The binder covers one edge of a β-sheet, and the face beside it, on a fibronectin type-III domain of mouse receptor-type tyrosine-protein phosphatase delta. This surface offers exposed backbone, a hydrophobic patch and a polar loop.

Target sequence: APRDVQARMLSSTTILVQWKEPEEPNGQIQGYRVYYTMDPTQHVNNWMKHNVADSQITTIGNLVPQKTYSVKVLAFTSIGDGPLSSDIQVITQTGVP

Starting 63-residue minibinder: HLSPSERAFFRGVARIWLRDLRRGRRPEPDANGEVRFGKMTFLNERDFLMVRQMVRDFLAAQQ

This is the structural model for those sequences.
Amino acid sequence: APRDVQARMLSSTTILVQWKEPEEPNGQIQGYRVYYTMDPTQHVNNWMKHNVADSQITTIGNLVPQKTYSVKVLAFTSIGDGPLSSDIQVITQTGVP
Amino acid sequence: HLSPSERAFFRGVARIWLRDLRRGRRPEPDANGEVRFGKMTFLNERDFLMVRQMVRDFLAAQQ
Repeated sequence: APRDVQARMLSSTTILVQWKEPEEPNGQIQGYRVYYTMDPTQHVNNWMKHNVADSQITTIGNLVPQKTYSVKVLAFTSIGDGPLSSDIQVITQTGVP
Repeated sequence: HLSPSERAFFRGVARIWLRDLRRGRRPEPDANGEVRFGKMTFLNERDFLMVRQMVRDFLAAQQ
């Protein structure tokens, strides 16, 4: 699984997500899929998804302000999807200028 | 301004940002509007510019 998954608010509707490559991927990494949701009790199949190529940093936009999002990441290889990371939470609070 | 965990997060982003900038590539939005820059994929140019500014601010605050 991708390691050290972290996320921070970039704006009230956008988060910046960072991770490290898995230590033992199950094949050649082709990209990553970032899952996010406002309701972590949902099965991950129902979470929103953002696919990226071979990256360690991405942004996710069009989020609802003032909500707590849970985020997980997996790497996908030529063989298939790797395991999901542990989840993290990030809040899309507006910063008051 | 930044908590210790926020500082560590932005230090990580800055490290990757500076590593990949040294490759001489110039990011431009693709046909879908996404901006790829080394190991970074931004949804659009606005996100790229915001992260660029965050990295610049972080590095300035470091010393």

The binder's third strand pairs with target I57 through T59. Its first helix lies across target R8, L16, Q18 and I57, and its second covers target L10. All structures here are computed, so every effect on binding is a prediction rather than a measurement. Each candidate is made from, and compared with, the best design so far, called the reference. Substitutions are always in the binder.

## Candidate 1

E6→V, R36→H and D47→Y replace a glutamate against target R8, an arginine grazing target A53, and an aspartate that touches target L10 and hydrogen-bonds to T59. The candidate is predicted to bind far more weakly, and no reliable pose emerges. Tyrosine may be too bulky beside target T59, though any of the three could be responsible.

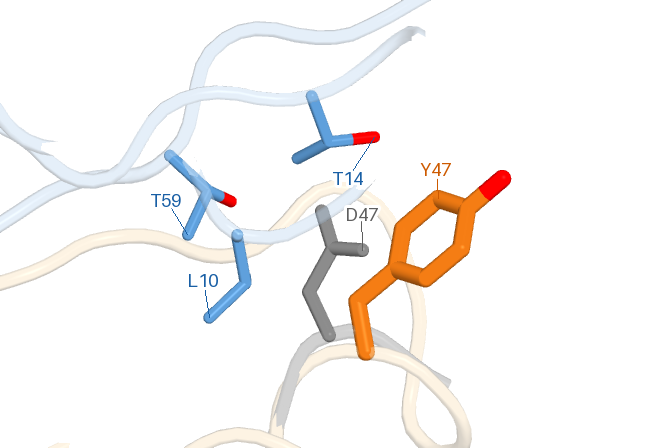
D47→Y overlaid on the earlier pose near target L10, T14 and T59, with the old side chain gray, the new one orange and target residues blue. The close-ups each come from a single predicted structure, whose polar contacts are dashed; the text goes by what most predictions agree on, which may be fewer bonds.

## Candidate 2

I16→K alters a helix residue resting on target Q56 and I57, while K39→E reverses a loop charge paired with target E21 and D54. Together they are expected to reduce affinity sharply. The binder cannot be placed with confidence, but charge is a plausible cause: one substitution brings it to a hydrophobic contact, and the other points an acid toward two acids.

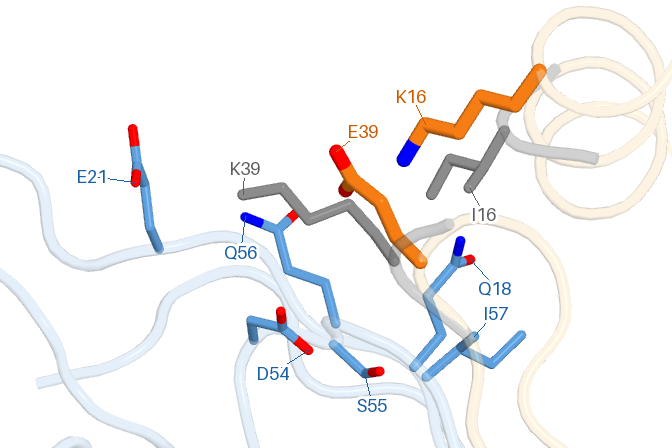
K39→E and I16→K with target E21, D54, Q56 and I57.

## Candidate 3

E6→K and F10→M both sit in the first helix, where E6 lies against target R8 and F10 only brushes it. This candidate is predicted to bind more tightly and becomes the reference. K6 still touches target R8, and M10 has no lasting contact. These contacts do not explain the gain, especially with lysine beside another positive residue.

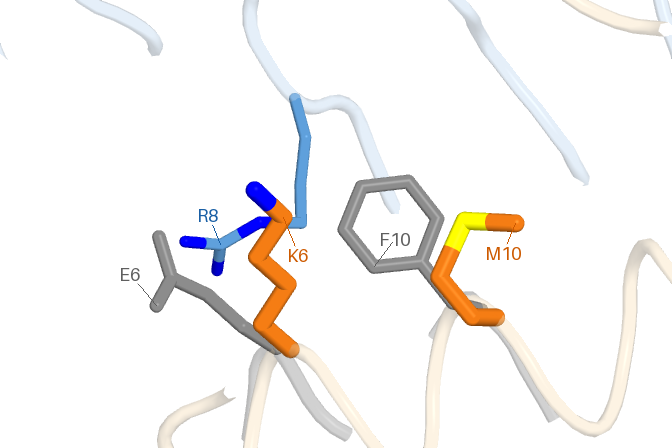
E6→K and F10→M beside target R8.

## Candidate 4

G12→N, M40→F and V51→M enlarge three residues: a glycine skimming target Q18, a strand methionine on target I57, and a second-helix valine on target L10 and L16. A large reduction in affinity is expected. With no trustworthy pose to inspect, crowding at the interface is only a guess.

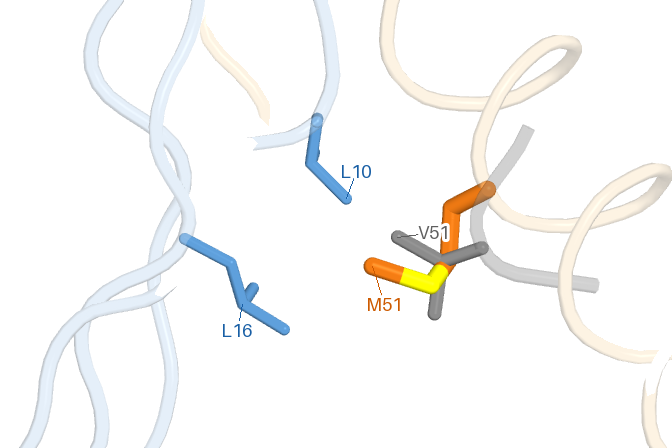
V51→M with target L10 and L16.

## Candidate 5

G12→N now comes with R19→E and F42→I. In the reference, G12 and R19 lightly touch target Q18 and Q56 respectively, and F42 rests on target T59. The result is predicted to bind much more weakly, and its placement is uncertain. G12→N is shared with the previous candidate, but losing an aromatic ring from the pairing strand could matter as much.

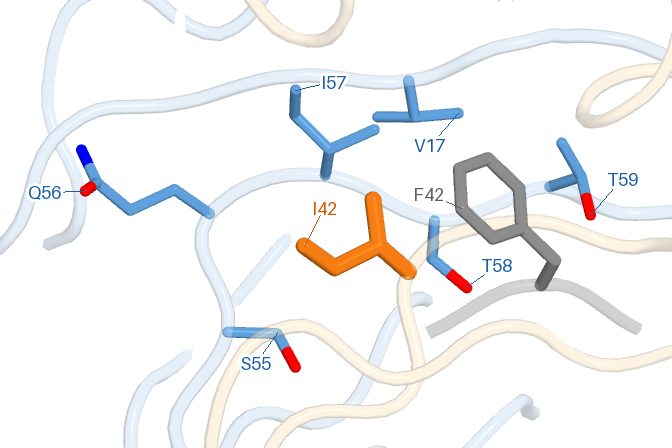
F42→I overlaid on the earlier pose near target I57, T58 and T59.

## Candidate 6

T41→V and F42→I change neighbors in the pairing strand. T41 touches target V52 and hydrogen-bonds to S55, while its backbone bonds to target I57, T58 and T59; F42 leans on that same T59. The pair is expected to reduce affinity greatly, and gives no dependable pose. Valine keeps threonine's branched shape without its hydroxyl, and isoleucine adds another branch close to the backbone, which may fit poorly here.

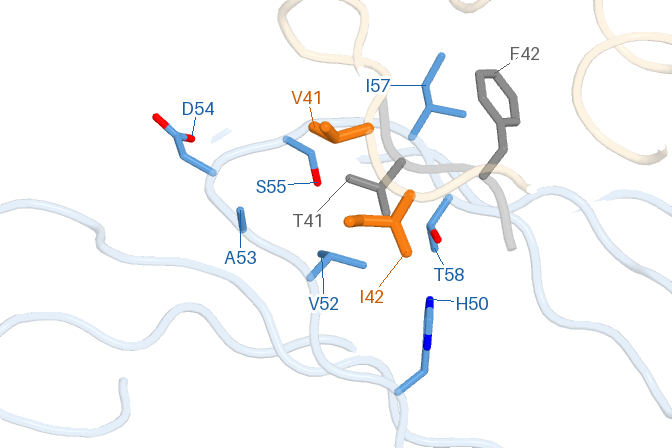
T41→V and F42→I with target V52, S55, I57 and T58.

## Candidate 7

T41→S, L43→N and D47→S surround target T59. T41 and the loop residue L43 bond to it through their backbones, and D47 bonds to it while touching target L10. Predicted to bind more tightly, this candidate becomes the reference.

S41 keeps the strand pairing but loses the bond to target S55. N43 adds packing and another hydrogen bond at target T59, which S47 now simply touches. Elsewhere, binder R36 gains a bond to the backbone of target D54, while binder I16 and K39 stop packing against target Q56. Asparagine plausibly suits the polar threonine better than leucine does, although its contribution is not isolated.

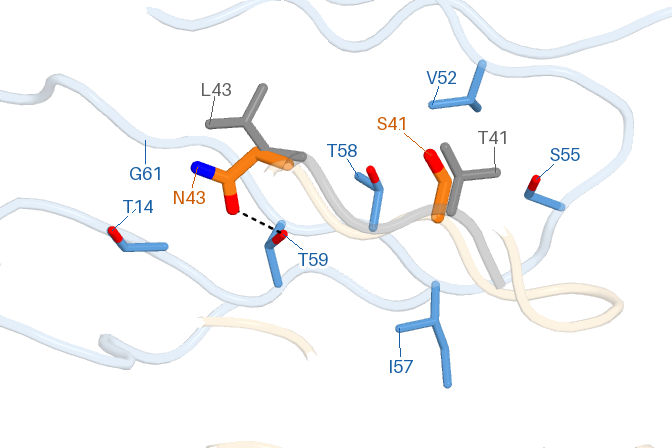
T41→S and L43→N with target V52, S55, T58 and T59.

## Candidate 8

K6→S, R36→S and M50→D replace the lysine on target R8, the arginine bonded to target D54 and S55, and a methionine on target L10. The combination is expected to reduce affinity. S6 hardly reaches target R8, S36 loses steady contact, and D50 sets a charge against hydrophobic target L10. These costs seem to outweigh new contacts from binder S5 to target R8 and binder I16 to target Q56.

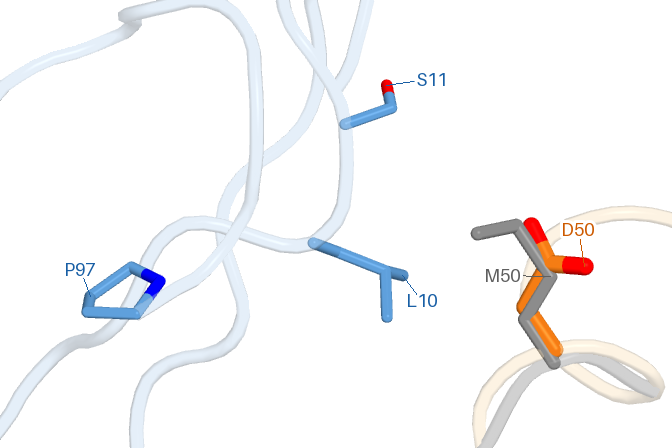
M50→D with target L10, S11 and P97.

## Candidate 9

M10→T changes a residue with no persistent target contact, and I16→V shortens one lying on target I57. Predicted affinity is essentially unchanged, so the reference stays. T10 remains out of steady contact, V16 touches target Q56 and I57, and binder M54 shifts from target L10 to L16. A smaller hydrophobic residue appears sufficient at position 16.

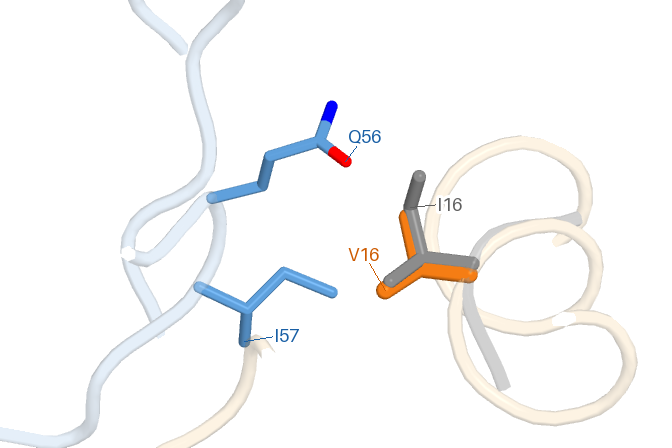
I16→V with target Q56 and I57.

## Candidate 10

G12→T, I16→E and S41→P affect the glycine near target Q18, the isoleucine on target I57, and the serine paired with the target strand. The candidate is predicted to bind far more weakly, with no convincing pose. Proline lacks the backbone NH used in strand pairing, making it a strong suspect, but added bulk at 12 and charge at 16 may also contribute.

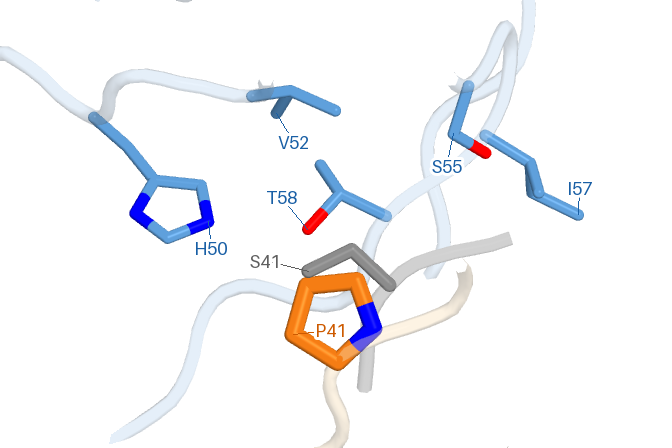
S41→P with target V52, S55, I57 and T58.

## Candidate 11

F9→W, I16→V and M54→I exchange hydrophobic residues. F9 spans target Q6, A7, R8, L16 and Q18, while I16 touches target I57 and M54 touches target L10. These substitutions are expected to reduce affinity markedly. W9 reaches target R8, L10 and L16 but leaves Q6, A7 and Q18. I54 only grazes target L10, and binder K6 and V51 each lose a contact, although hydrogen bonds appear at binder S41 and S47. Since I16→V was tolerated earlier, the larger ring or the change at 54 is the likelier cause.

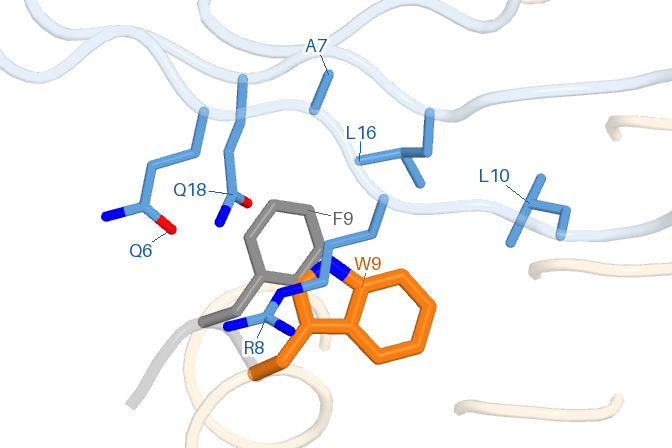
F9→W with target Q6, A7, R8, L10, L16 and Q18.

## Candidate 12

D20→E lengthens a first-helix residue with no stable target contact, and S41→A removes the hydroxyl from the strand residue beside target V52. This design is predicted to bind more tightly and is carried forward as the reference. A41 preserves that contact and all the backbone bonds, E20 gains no partner, and binder I16 regains target Q56. A small nonpolar group may suit the neighboring valine, though an indirect effect of E20 cannot be excluded.

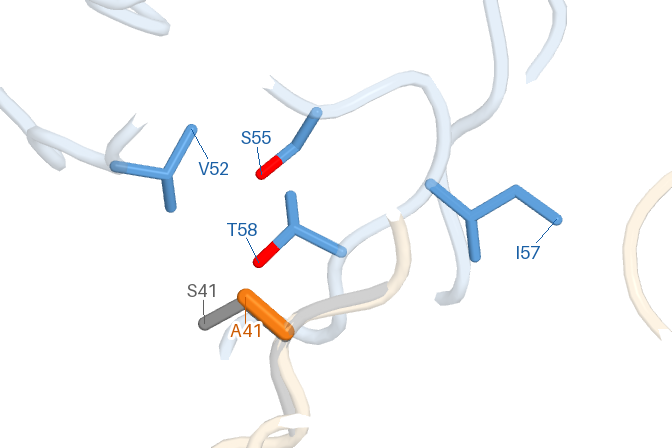
S41→A with target V52, S55, I57 and T58.

## Candidate 13

A41→V enlarges the residue against target V52, and N43→S shortens the one that packs and bonds at target T59. The expected effect is reduced affinity. V41 retains the pairing, S43 keeps its hydrogen bonds but loses packing, and binder R36 releases target S55. Branching at 41 may nudge the target loop, or serine may cover target T59 too thinly.

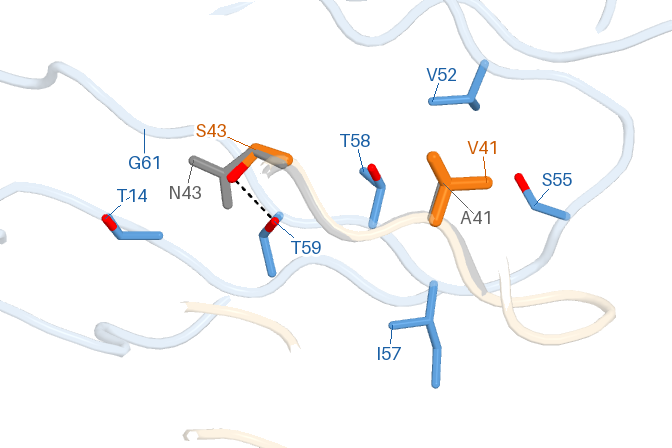
A41→V and N43→S with target V52, S55, T58 and T59.

## Candidate 14

K6→N and F9→Q put amides in place of the lysine on target R8 and the ring spread across the sheet. The candidate is predicted to bind more weakly. N6 scarcely meets target R8, and Q9 keeps only target Q6 and R8. Losing the ring's cover of target A7, L16 and Q18 probably contributes.

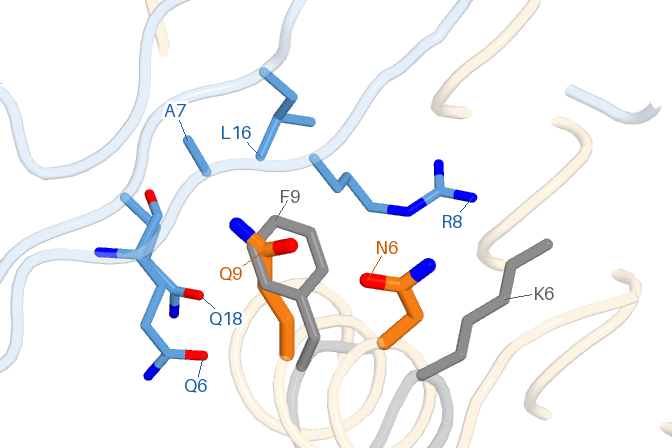
F9→Q and K6→N with target Q6, A7, R8, L16 and Q18.

## Candidate 15

F9→W enlarges the ring over target L16 and Q18, while F42→V removes the ring on target T59. This is expected to reduce affinity severely, and the bound arrangement is unresolved. Both positions have changed in earlier weakened candidates, suggesting that phenylalanine's shape matters at one or both.

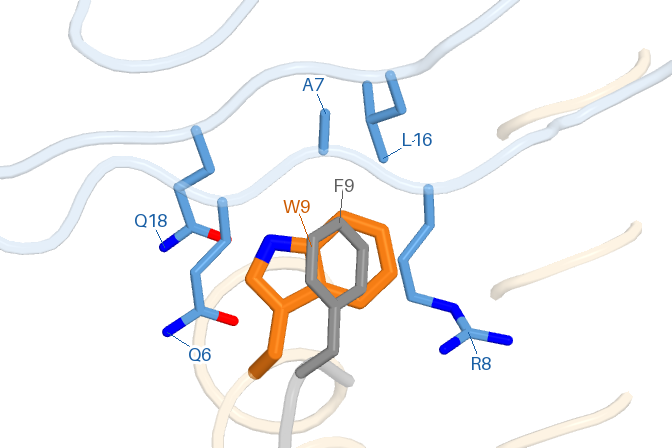
F9→W with target Q6, A7, R8, L16 and Q18.

## Candidate 16

K39→E reverses the charge that forms a salt bridge with target D54, and S47→A trims a residue touching target T59. The design is predicted to bind much more weakly. A47 keeps its contact, but E39 sits close to the like charge of target D54 and loses the backbone pairing with target Q56 and I57. Binder R19 and R36 lose hydrogen bonds, and N43 loses packing. Repulsion probably unsettles this edge, consistent with candidate 2.

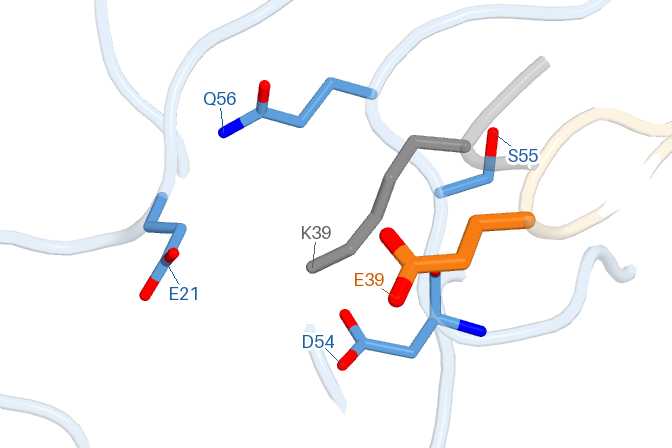
K39→E with target E21, D54, S55 and Q56.

## The resulting design

Candidate 12 is the best overall and is predicted to bind far more tightly than the start. It carries E6→K, F10→M, D20→E, T41→A, L43→N and D47→S.

Final sequence: HLSPSKRAFMRGVARIWLRELRRGRRPEPDANGEVRFGKMAFNNERSFLMVRQMVRDFLAAQQ

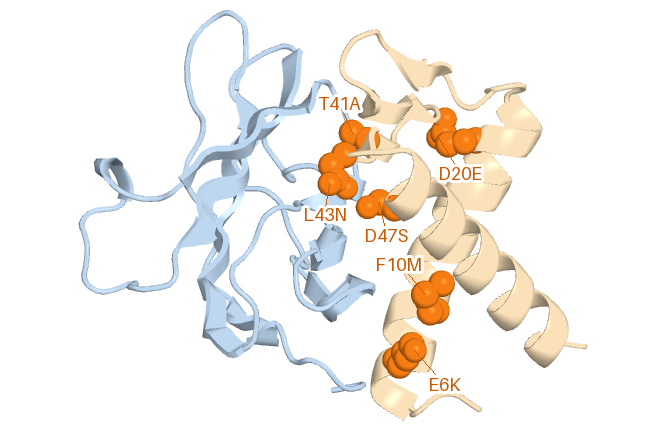
The final complex, with the target pale blue, the binder pale orange and side chains that differ from the start as orange spheres.

The predictions favor a binder whose backbone at 39 and 41 pairs with target Q56, I57 and T59. Along that edge they prefer lysine at 39 facing target D54, a small residue such as alanine at 41, and phenylalanine at 42, asparagine at 43 and serine at 47 around target T59. Arginines at 19 and 36 supply hydrogen bonds to the target loop.

On the sheet face, they favor phenylalanine at 9, with lysine at 6 reaching target R8. Hydrophobic residues at 13, 16 and 40 cover target I57, and those at 50, 51 and 54 cover target L10.

They disfavor an acid at 39, proline or valine at 41, charge at 16 or 50, and added bulk at 9 or 12. Because every candidate combines substitutions, each of these preferences remains an inference.